Researcher: What is the target?

Modeller: A transcriptional regulator from Selenomonadaceae containing an XRE-family helix-turn-helix domain, possibly only part of the full protein. The site is a mostly helical surface mixing charged and hydrophobic side chains. Every structure and binding outcome here is computed, not measured.

Researcher: The target sequence is: MRLTELRKEKKISQKEFSLIFNVAQNTVSQWETGKRSIDTETLKKIADYFMVTTDYLLGLDEIKSRPSHLEISEDDITLLQKIKNLSPDKREIVDTVIKVNNSDKK

The starting binder, a nanobody, is: QVQLAESGGGLVQPGGSLRLSCSASGGSVILNLWGWYRQAPGKQRELVASILSGLYILTNYADSVKGRFTISRDNVEKRVYLEMNNLKPEDTAVYYCNAQGRSDVYWGQGTQVTVSS

This is the structural model for those sequences.
């Protein structure tokens, strides 16, 4: 598990991290030493916090996150929400414009 | 080169309310955790509230503010709020906005909140 590595990369202490996740500092220490297991729901949130996959956090994968061109900004989230609210026929128009402008995505 | 700006601090009577706001400017960095910290004179800085808002939502509050303070985030703007109700003299402090991206942690300059009896 890469918890210690990821925490230190962000330069935050075990105490600071424990406050974000509402646990005792000793719990973070036990997670980092492997003396305490992390429940699945908490593990997902820790991975989300560090912007890594759960596989990377667990040490099962060397790929930290998706490629950088898949980085999602606040503006991207807003756009995705607007697209989600489109009717199916309006959504097909958007899909077509994207396909035409990308010329060869497939 | 993200910069955080706090607003909404001031002087208020016990039992009163304030709404703090923090906005981020500069860069296109993804900020998935926002928080409010406070520091009273002679004390260490402490977490007041935080909100993780990526794939999952996680909010957290210091025990001393639960039920009185509410953190929220504007999904359209790079902005976070702290609604502070039923304020007490013990809430007097400089309040700092904190925002975190992939590898960086950003801090605001702070806004003074004074609850005077």
């Amino acid at each position: 598990m890469r918890l210690t590595e990821l925490r230190k990369e962000k330069k935050i202490s075990q105490k600071e991290f424990s406050l974000i996740f509402n646990v005792a500092q000793n719990t973070v220490s036990q997670w980092e030493t492997g003396k305490r297991s992390i429940d699945t729901e908490t593990l997902k949130k820790i991975a989300d916090y560090f912007m890594v996959t759960t596989d990377y956090l667990l040490g099962l994968d060397e790929i930290k996150s998706r490629p950088s061109h898949l980085e999602i900004s606040e503006d991207d989230i807003t756009l995705l929400q607007k697209i989600k609210n489109l009717s199916p026929d309006k959504r097909e128009i958007v899909d077509t414009v994207i396909k035409v402008n990308n010329s060869d995505k497939k | 080169q993200v910069q955080l700006a706090e607003s909404g601090g001031g002087l208020v009577q016990p039992g009163g309310s304030l709404r703090l706001s923090c906005s981020a400017s500069g860069g296109s960095v993804i900020l998935n955790l926002w928080g409010w910290y406070r520091q009273a004179p002679g004390k260490q800085r402490e977490l007041v509230a935080s909100i993780l808002s990526g794939l999952y939502i996680l909010t957290n509050y210091a025990d001393s503010v639960k039920g009185r303070f509410t953190i929220s985030r504007d999904n359209v703007e790079k902005r976070v709020y702290l609604e502070m109700n039923n304020l007490k003299p013990e809430d007097t402090a400089v309040y700092y906005c904190n925002a975190q991206g992939r590898s960086d942690v950003y801090w605001g300059q702070g806004t003074q909140v004074t609850v005077s009896s």

Numbering runs sequentially along each chain, with no antibody scheme. How does the binder sit?

Modeller: Its CDR1 loop lies against target Ile20, Tyr49 and Met51, CDR2 follows the helix bearing Lys45 and Asp48, and CDR3 reaches Lys10, Tyr49 and Ser65. This design is the initial reference. Substitutions are always in the binder, and a variant that improves on the reference replaces it.

Researcher: After Leu55Asn + Leu58Tyr + Ser103Tyr, how well is the binder expected to bind?

Modeller: Probably better than before, so this becomes the reference. In CDR2, Asn55 keeps the backbone hydrogen bond to target Asp48 and adds one from its side chain. Tyr58 gives up target Phe21, stays against Lys45 and also bonds to Asp48. In CDR3, Tyr103 rests on target Glu9, which serine only grazed. A few neighbouring contacts fade. Hydrogen-bond donors plausibly suit a carboxylate better than leucines do, though the credit belongs to the set.

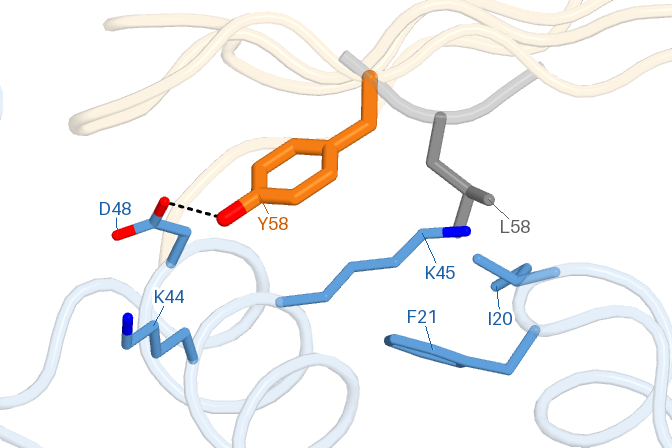
Leu58Tyr near target Phe21, Lys45 and Asp48, with the old side chain gray, the new one orange and target residues blue. Each close-up shows one of several predicted models, with close polar atoms joined by dashes; the text goes by what most predictions agree on, which may be fewer bonds.

Researcher: Tighter or looser predicted binding after Ile30Val + Tyr58Lys?

Modeller: Much looser, with no reliable placement of the binder, so the new contacts are unknown. Ile30 in CDR1 only brushed target Met51. Tyr58 had more to lose, and a lysine there could be repelled by target Lys45, but that is an inference.

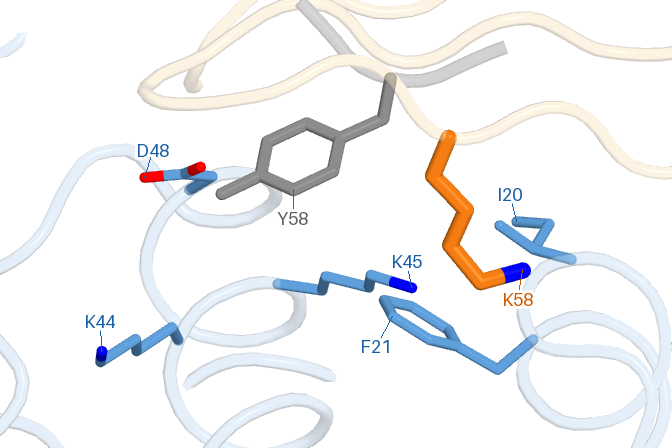
Tyr58Lys near target Lys45 and Asp48.

Researcher: Would the predictions tag Asn55Arg + Tyr58Leu + Tyr103Asp as better, worse or a tie?

Modeller: Worse, and the docking is uncertain. The variant removes the side chains that bonded to target Asp48 and puts an acid where Tyr103 met target Glu9. Either change could hurt.

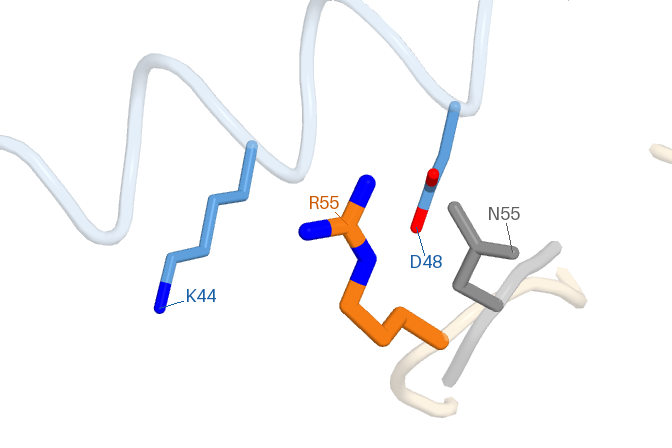
Asn55Arg near target Lys44 and Asp48.

Researcher: How well should it bind after Ser53His + Gly54Ala + Asp104Glu?

Modeller: Probably less well. Position 53 has no lasting target contact either way, and 104 still just skims target Lys10. Ala54 presses on target Asp48, while binder Asn55 loses its backbone bond there and Leu52 leaves target Lys45. Even a methyl group may disturb this stretch of CDR2.

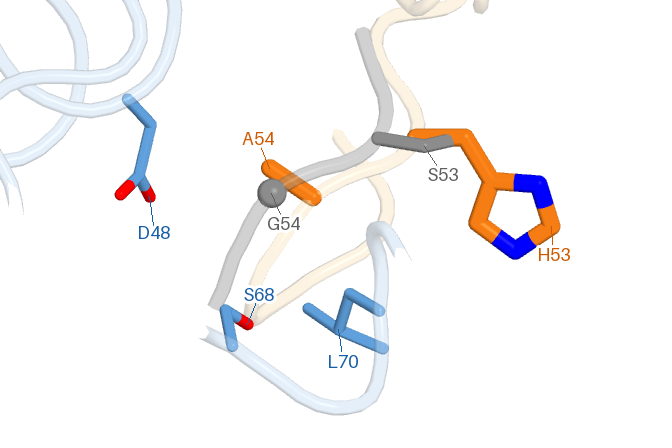
Gly54Ala + Ser53His near target Asp48, Ser68 and Leu70.

Researcher: Is binding modelled as tighter or looser with Ser53Phe + Gln100Phe?

Modeller: Far looser, and no trustworthy complex emerges. Ser53 had no regular partner, but Gln100 in CDR3 hydrogen-bonded to target Lys10 and Tyr49. A phenylalanine side chain can make neither bond, which may explain the loss.

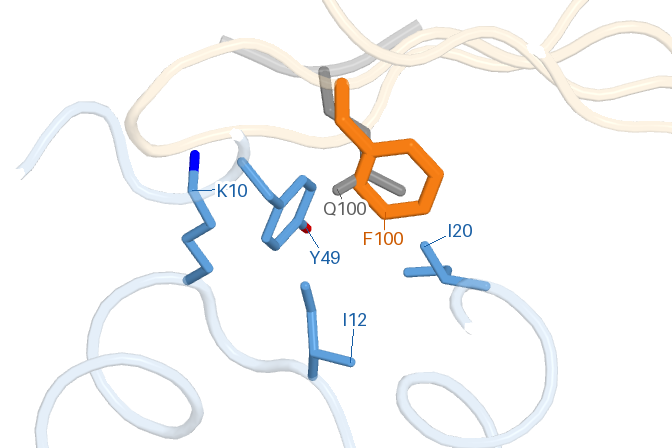
Gln100Phe near target Lys10 and Tyr49.

Researcher: Better, worse or a tie for Leu52Val + Gly54Asp + Asn55Phe?

Modeller: Much worse in the prediction, with no settled binding position. Leu52 lay against target Lys45, Asp48 and Tyr49, and valine has less reach. Asp54 would bring a negative charge near Asp48 just as Phe55 removes a donor to it. These possible costs cannot be separated.

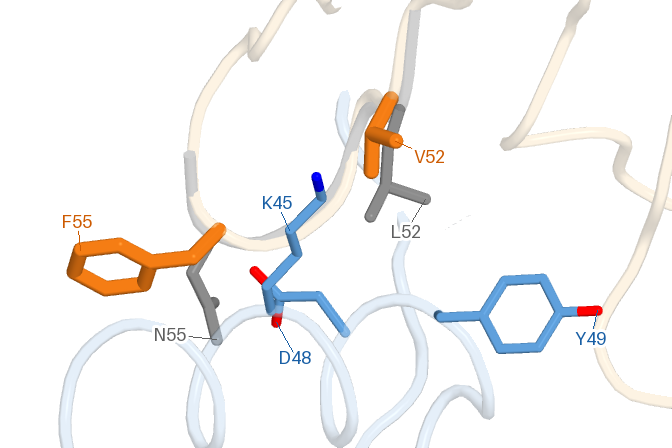
Asn55Phe + Leu52Val, overlaid on the reference pose, near target Lys45, Asp48 and Tyr49.

Researcher: What binding is expected after Leu33Ile + Tyr56Trp + Tyr103Trp?

Modeller: Probably far weaker, with the binder's position unresolved. Leu33 in CDR1 touched target Ile20 and Tyr49, Tyr56 grazed Asp48, and Tyr103 met Glu9. Isoleucine's earlier branching or the tryptophans' bulk might fit poorly, but there are no new contacts to tell.

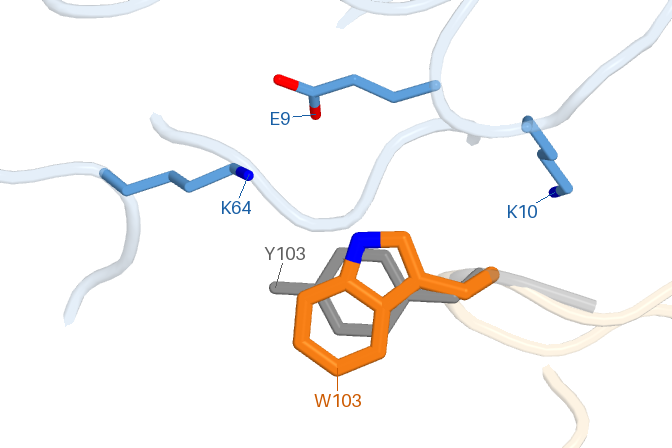
Tyr103Trp near target Glu9, Lys10 and Lys64.

Researcher: Tighter or looser after Ile30Tyr + Asp104Gln?

Modeller: Neither, really, as predicted, so the reference stays. Tyr30 makes fuller contact with target Met51 than isoleucine did, and Gln104 remains marginal to target Lys10. Both positions seem tolerant, and extra contact need not bring a gain.

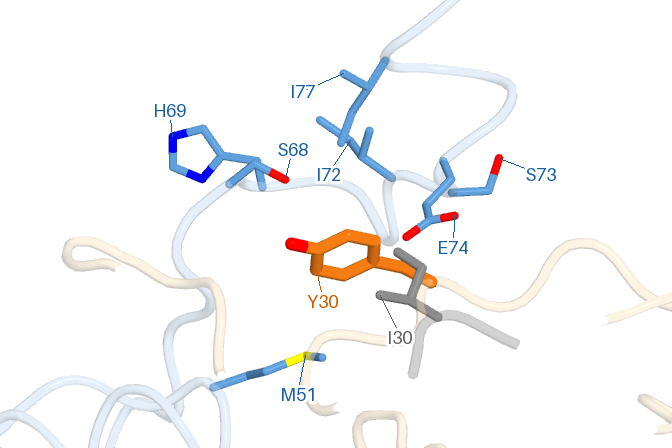
Ile30Tyr near target Met51, Ile72 and Glu74.

Researcher: Which tag fits Gly54Arg + Gly101Asn + Tyr103Gly: better, worse or tie?

Modeller: Worse by a wide predicted margin, without a dependable pose. Gly54 sat at the edge of target Asp48, Gly101 bonded through its backbone to Lys10, and Tyr103 covered Glu9. That ring is gone, and side chains replacing the glycines may crowd the target or reshape the loops.

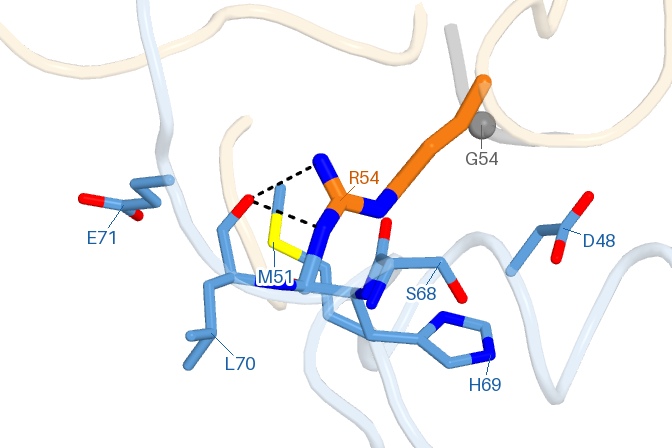
Gly54Arg near target Asp48, Met51 and Leu70.

Researcher: After Asn32Ile + Ser53Gln + Tyr56Trp, how well does it bind?

Modeller: Probably much less well, and it cannot be placed with confidence. Positions 53 and 56 offered little contact, whereas Asn32 in CDR1 hydrogen-bonded to the backbone of target Asp48 and Tyr49 and lay against Met51. Isoleucine cannot supply those bonds, making it the natural suspect.

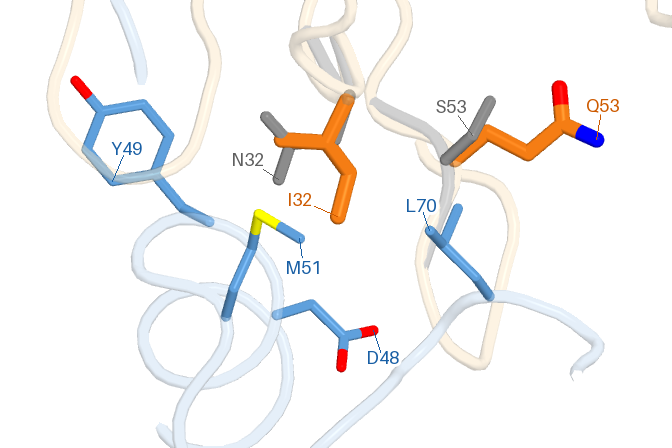
Asn32Ile + Ser53Gln near target Asp48, Tyr49 and Met51.

Researcher: Does Leu33Phe + Gln100His tighten or loosen predicted binding?

Modeller: It tightens it, and this becomes the reference. Phe33 meets the same target Ile20 and Tyr49 as leucine, perhaps filling that hydrophobic patch better. His100 keeps the hydrogen bond to Tyr49 but drops the one to target Lys10, and framework Asn60 loses its bond to the backbone of Ile20. The listed losses do not explain a gain, so better packing is only a guess.

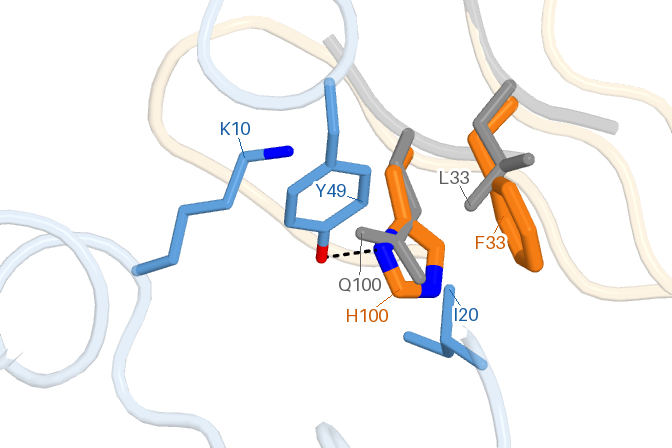
Gln100His + Leu33Phe near target Lys10, Ile20 and Tyr49.

Researcher: Tag Leu52Arg + Gly54Ala + Asn55Gln: better, worse or tie?

Modeller: Far worse as modelled, and the binder shifts. Leu52 rested on target Lys45 and Tyr49. Arg52 instead reaches Phe21 and the backbone of Ile20, with its positive charge close to that of Lys45. Ala54 and Gln55 only brush target Asp48, so the bonds from 55 vanish. Framework Leu47 gains target Leu19, but Tyr103 leaves Glu9. Repulsion and lost bonds probably both count.

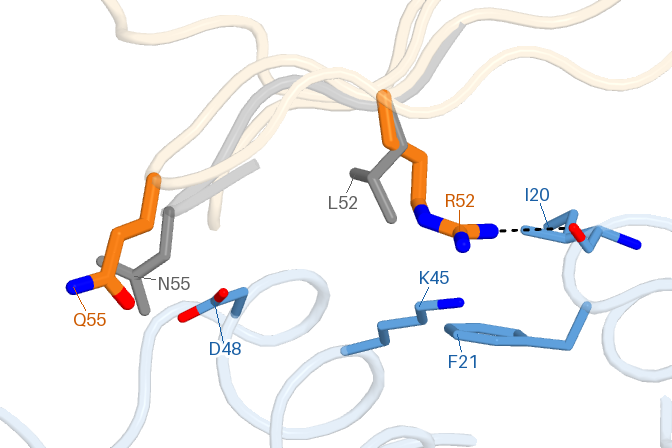
Leu52Arg + Asn55Gln near target Phe21, Lys45 and Asp48, with the reference binder overlaid on the variant's pose.

Researcher: How well is Asn32Arg + Gly101Val expected to bind?

Modeller: Probably far less well, with no convincing arrangement of the complex. Asn32 bonded to the target backbone at Asp48 and Tyr49, and Gly101 to target Lys10. Arginine can donate hydrogen bonds but may be too long here, and valine could restrict the CDR3 backbone.

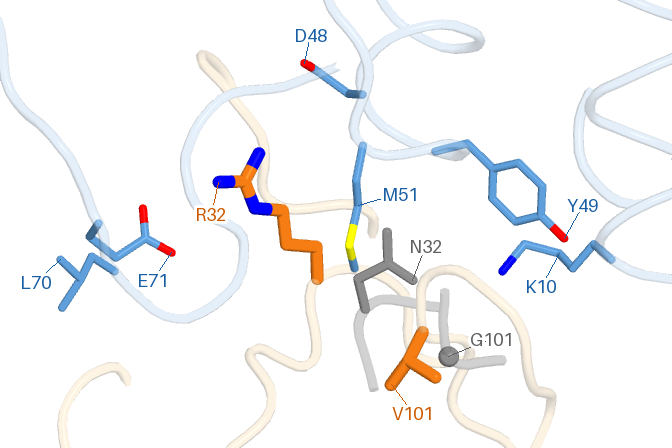
Asn32Arg + Gly101Val near target Lys10, Asp48 and Tyr49.

Researcher: Tighter or looser with Asn55Arg + Tyr58Leu + Asp104Gly?

Modeller: Looser, the prediction says. Arg55 keeps the backbone bond, forms a salt bridge with target Asp48 and touches Lys44, while binder Leu47 picks up target Leu19. Leu58 still meets Lys45 but lacks tyrosine's bond to Asp48. Position 104 stays clear of the target. Apparently the salt bridge cannot make up for losing the Asn55 and Tyr58 pair.

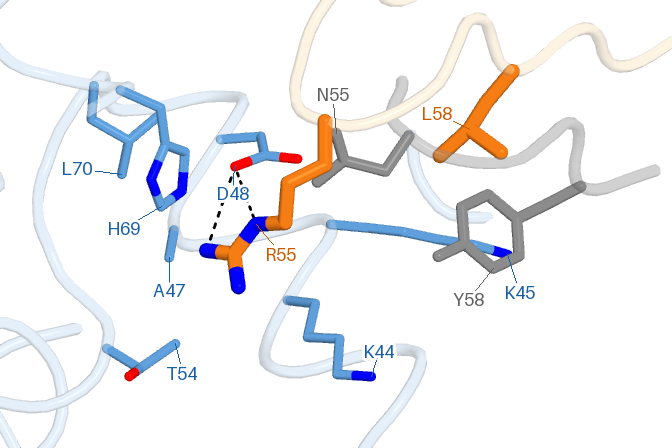
Asn55Arg + Tyr58Leu near target Lys44, Lys45 and Asp48.

Researcher: Is Phe33Leu + Tyr58Phe + Arg102Lys predicted to be better, worse or tied?

Modeller: Worse. Leu33 retains target Ile20 and Tyr49, and Lys102 in CDR3, like arginine, lies against target Met51 and bonds to its backbone. Phe58 stays on Lys45 but has no hydroxyl for Asp48. That is the visible loss, although the smaller side chain at 33 may also matter.

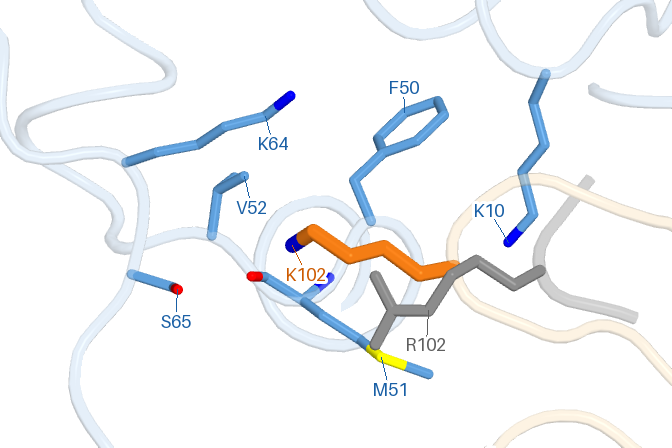
Arg102Lys near target Met51, Lys64 and Ser65.

Researcher: And how well should it bind after Ser53Thr + Tyr56Glu + His100Gln?

Modeller: Probably better, making this the reference. Gln100 regains the bond to target Lys10 while holding Tyr49, and binder Leu47 meets target Leu19. Thr53, like serine, has no lasting contact. Glu56 exchanges a faint touch on target Asp48 for a place near Glu41, a like charge that should not help. The restored bond is a plausible cause, though it is not isolated.

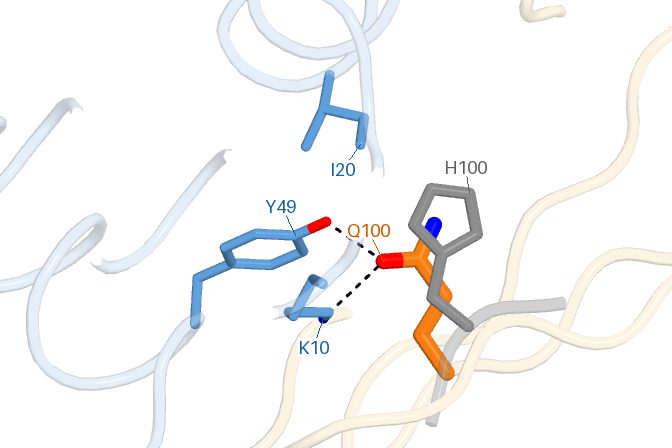
His100Gln near target Lys10, Ile20 and Tyr49.

Researcher: Which design is best overall?

Modeller: That one, carrying Leu33Phe + Ser53Thr + Leu55Asn + Tyr56Glu + Leu58Tyr + Ser103Tyr relative to the start. It is predicted to bind far better than the starting nanobody, with moderate confidence in the interface. Its sequence is: QVQLAESGGGLVQPGGSLRLSCSASGGSVILNFWGWYRQAPGKQRELVASILTGNEIYTNYADSVKGRFTISRDNVEKRVYLEMNNLKPEDTAVYYCNAQGRYDVYWGQGTQVTVSS

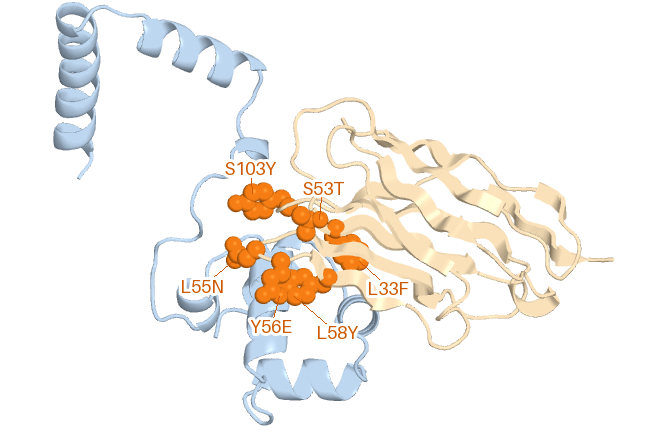
The final complex, with the target pale blue, the binder pale orange and side chains that differ from the start as orange spheres.

Researcher: What does this target want from a binder?

Modeller: The predictions favor neutral hydrogen-bond donors around target Asp48 and Tyr49: binder Asn55 and Tyr58 for the Asp48 side chain, Asn32 for the backbone, and Gln100 linking Tyr49 to Lys10, though histidine is tolerated there. Beside these they favor hydrophobic packing, with Phe33 on target Ile20 and Tyr49, Leu52 on Tyr49, and Tyr103 against Glu9. In the final model, binder Arg102 also holds target Met51 and Ser65, while framework Tyr37 and Arg45 engage Glu16, though those framework residues are never varied.

Binder positions 30 and 104 look permissive. The predictions argue against replacing Gly54 or Gly101, removing the polar groups at 32, 55, 58 or 100, and putting positive charge at 52 or 58 near target Lys45. Since every variant combines substitutions, each single-position preference remains an inference.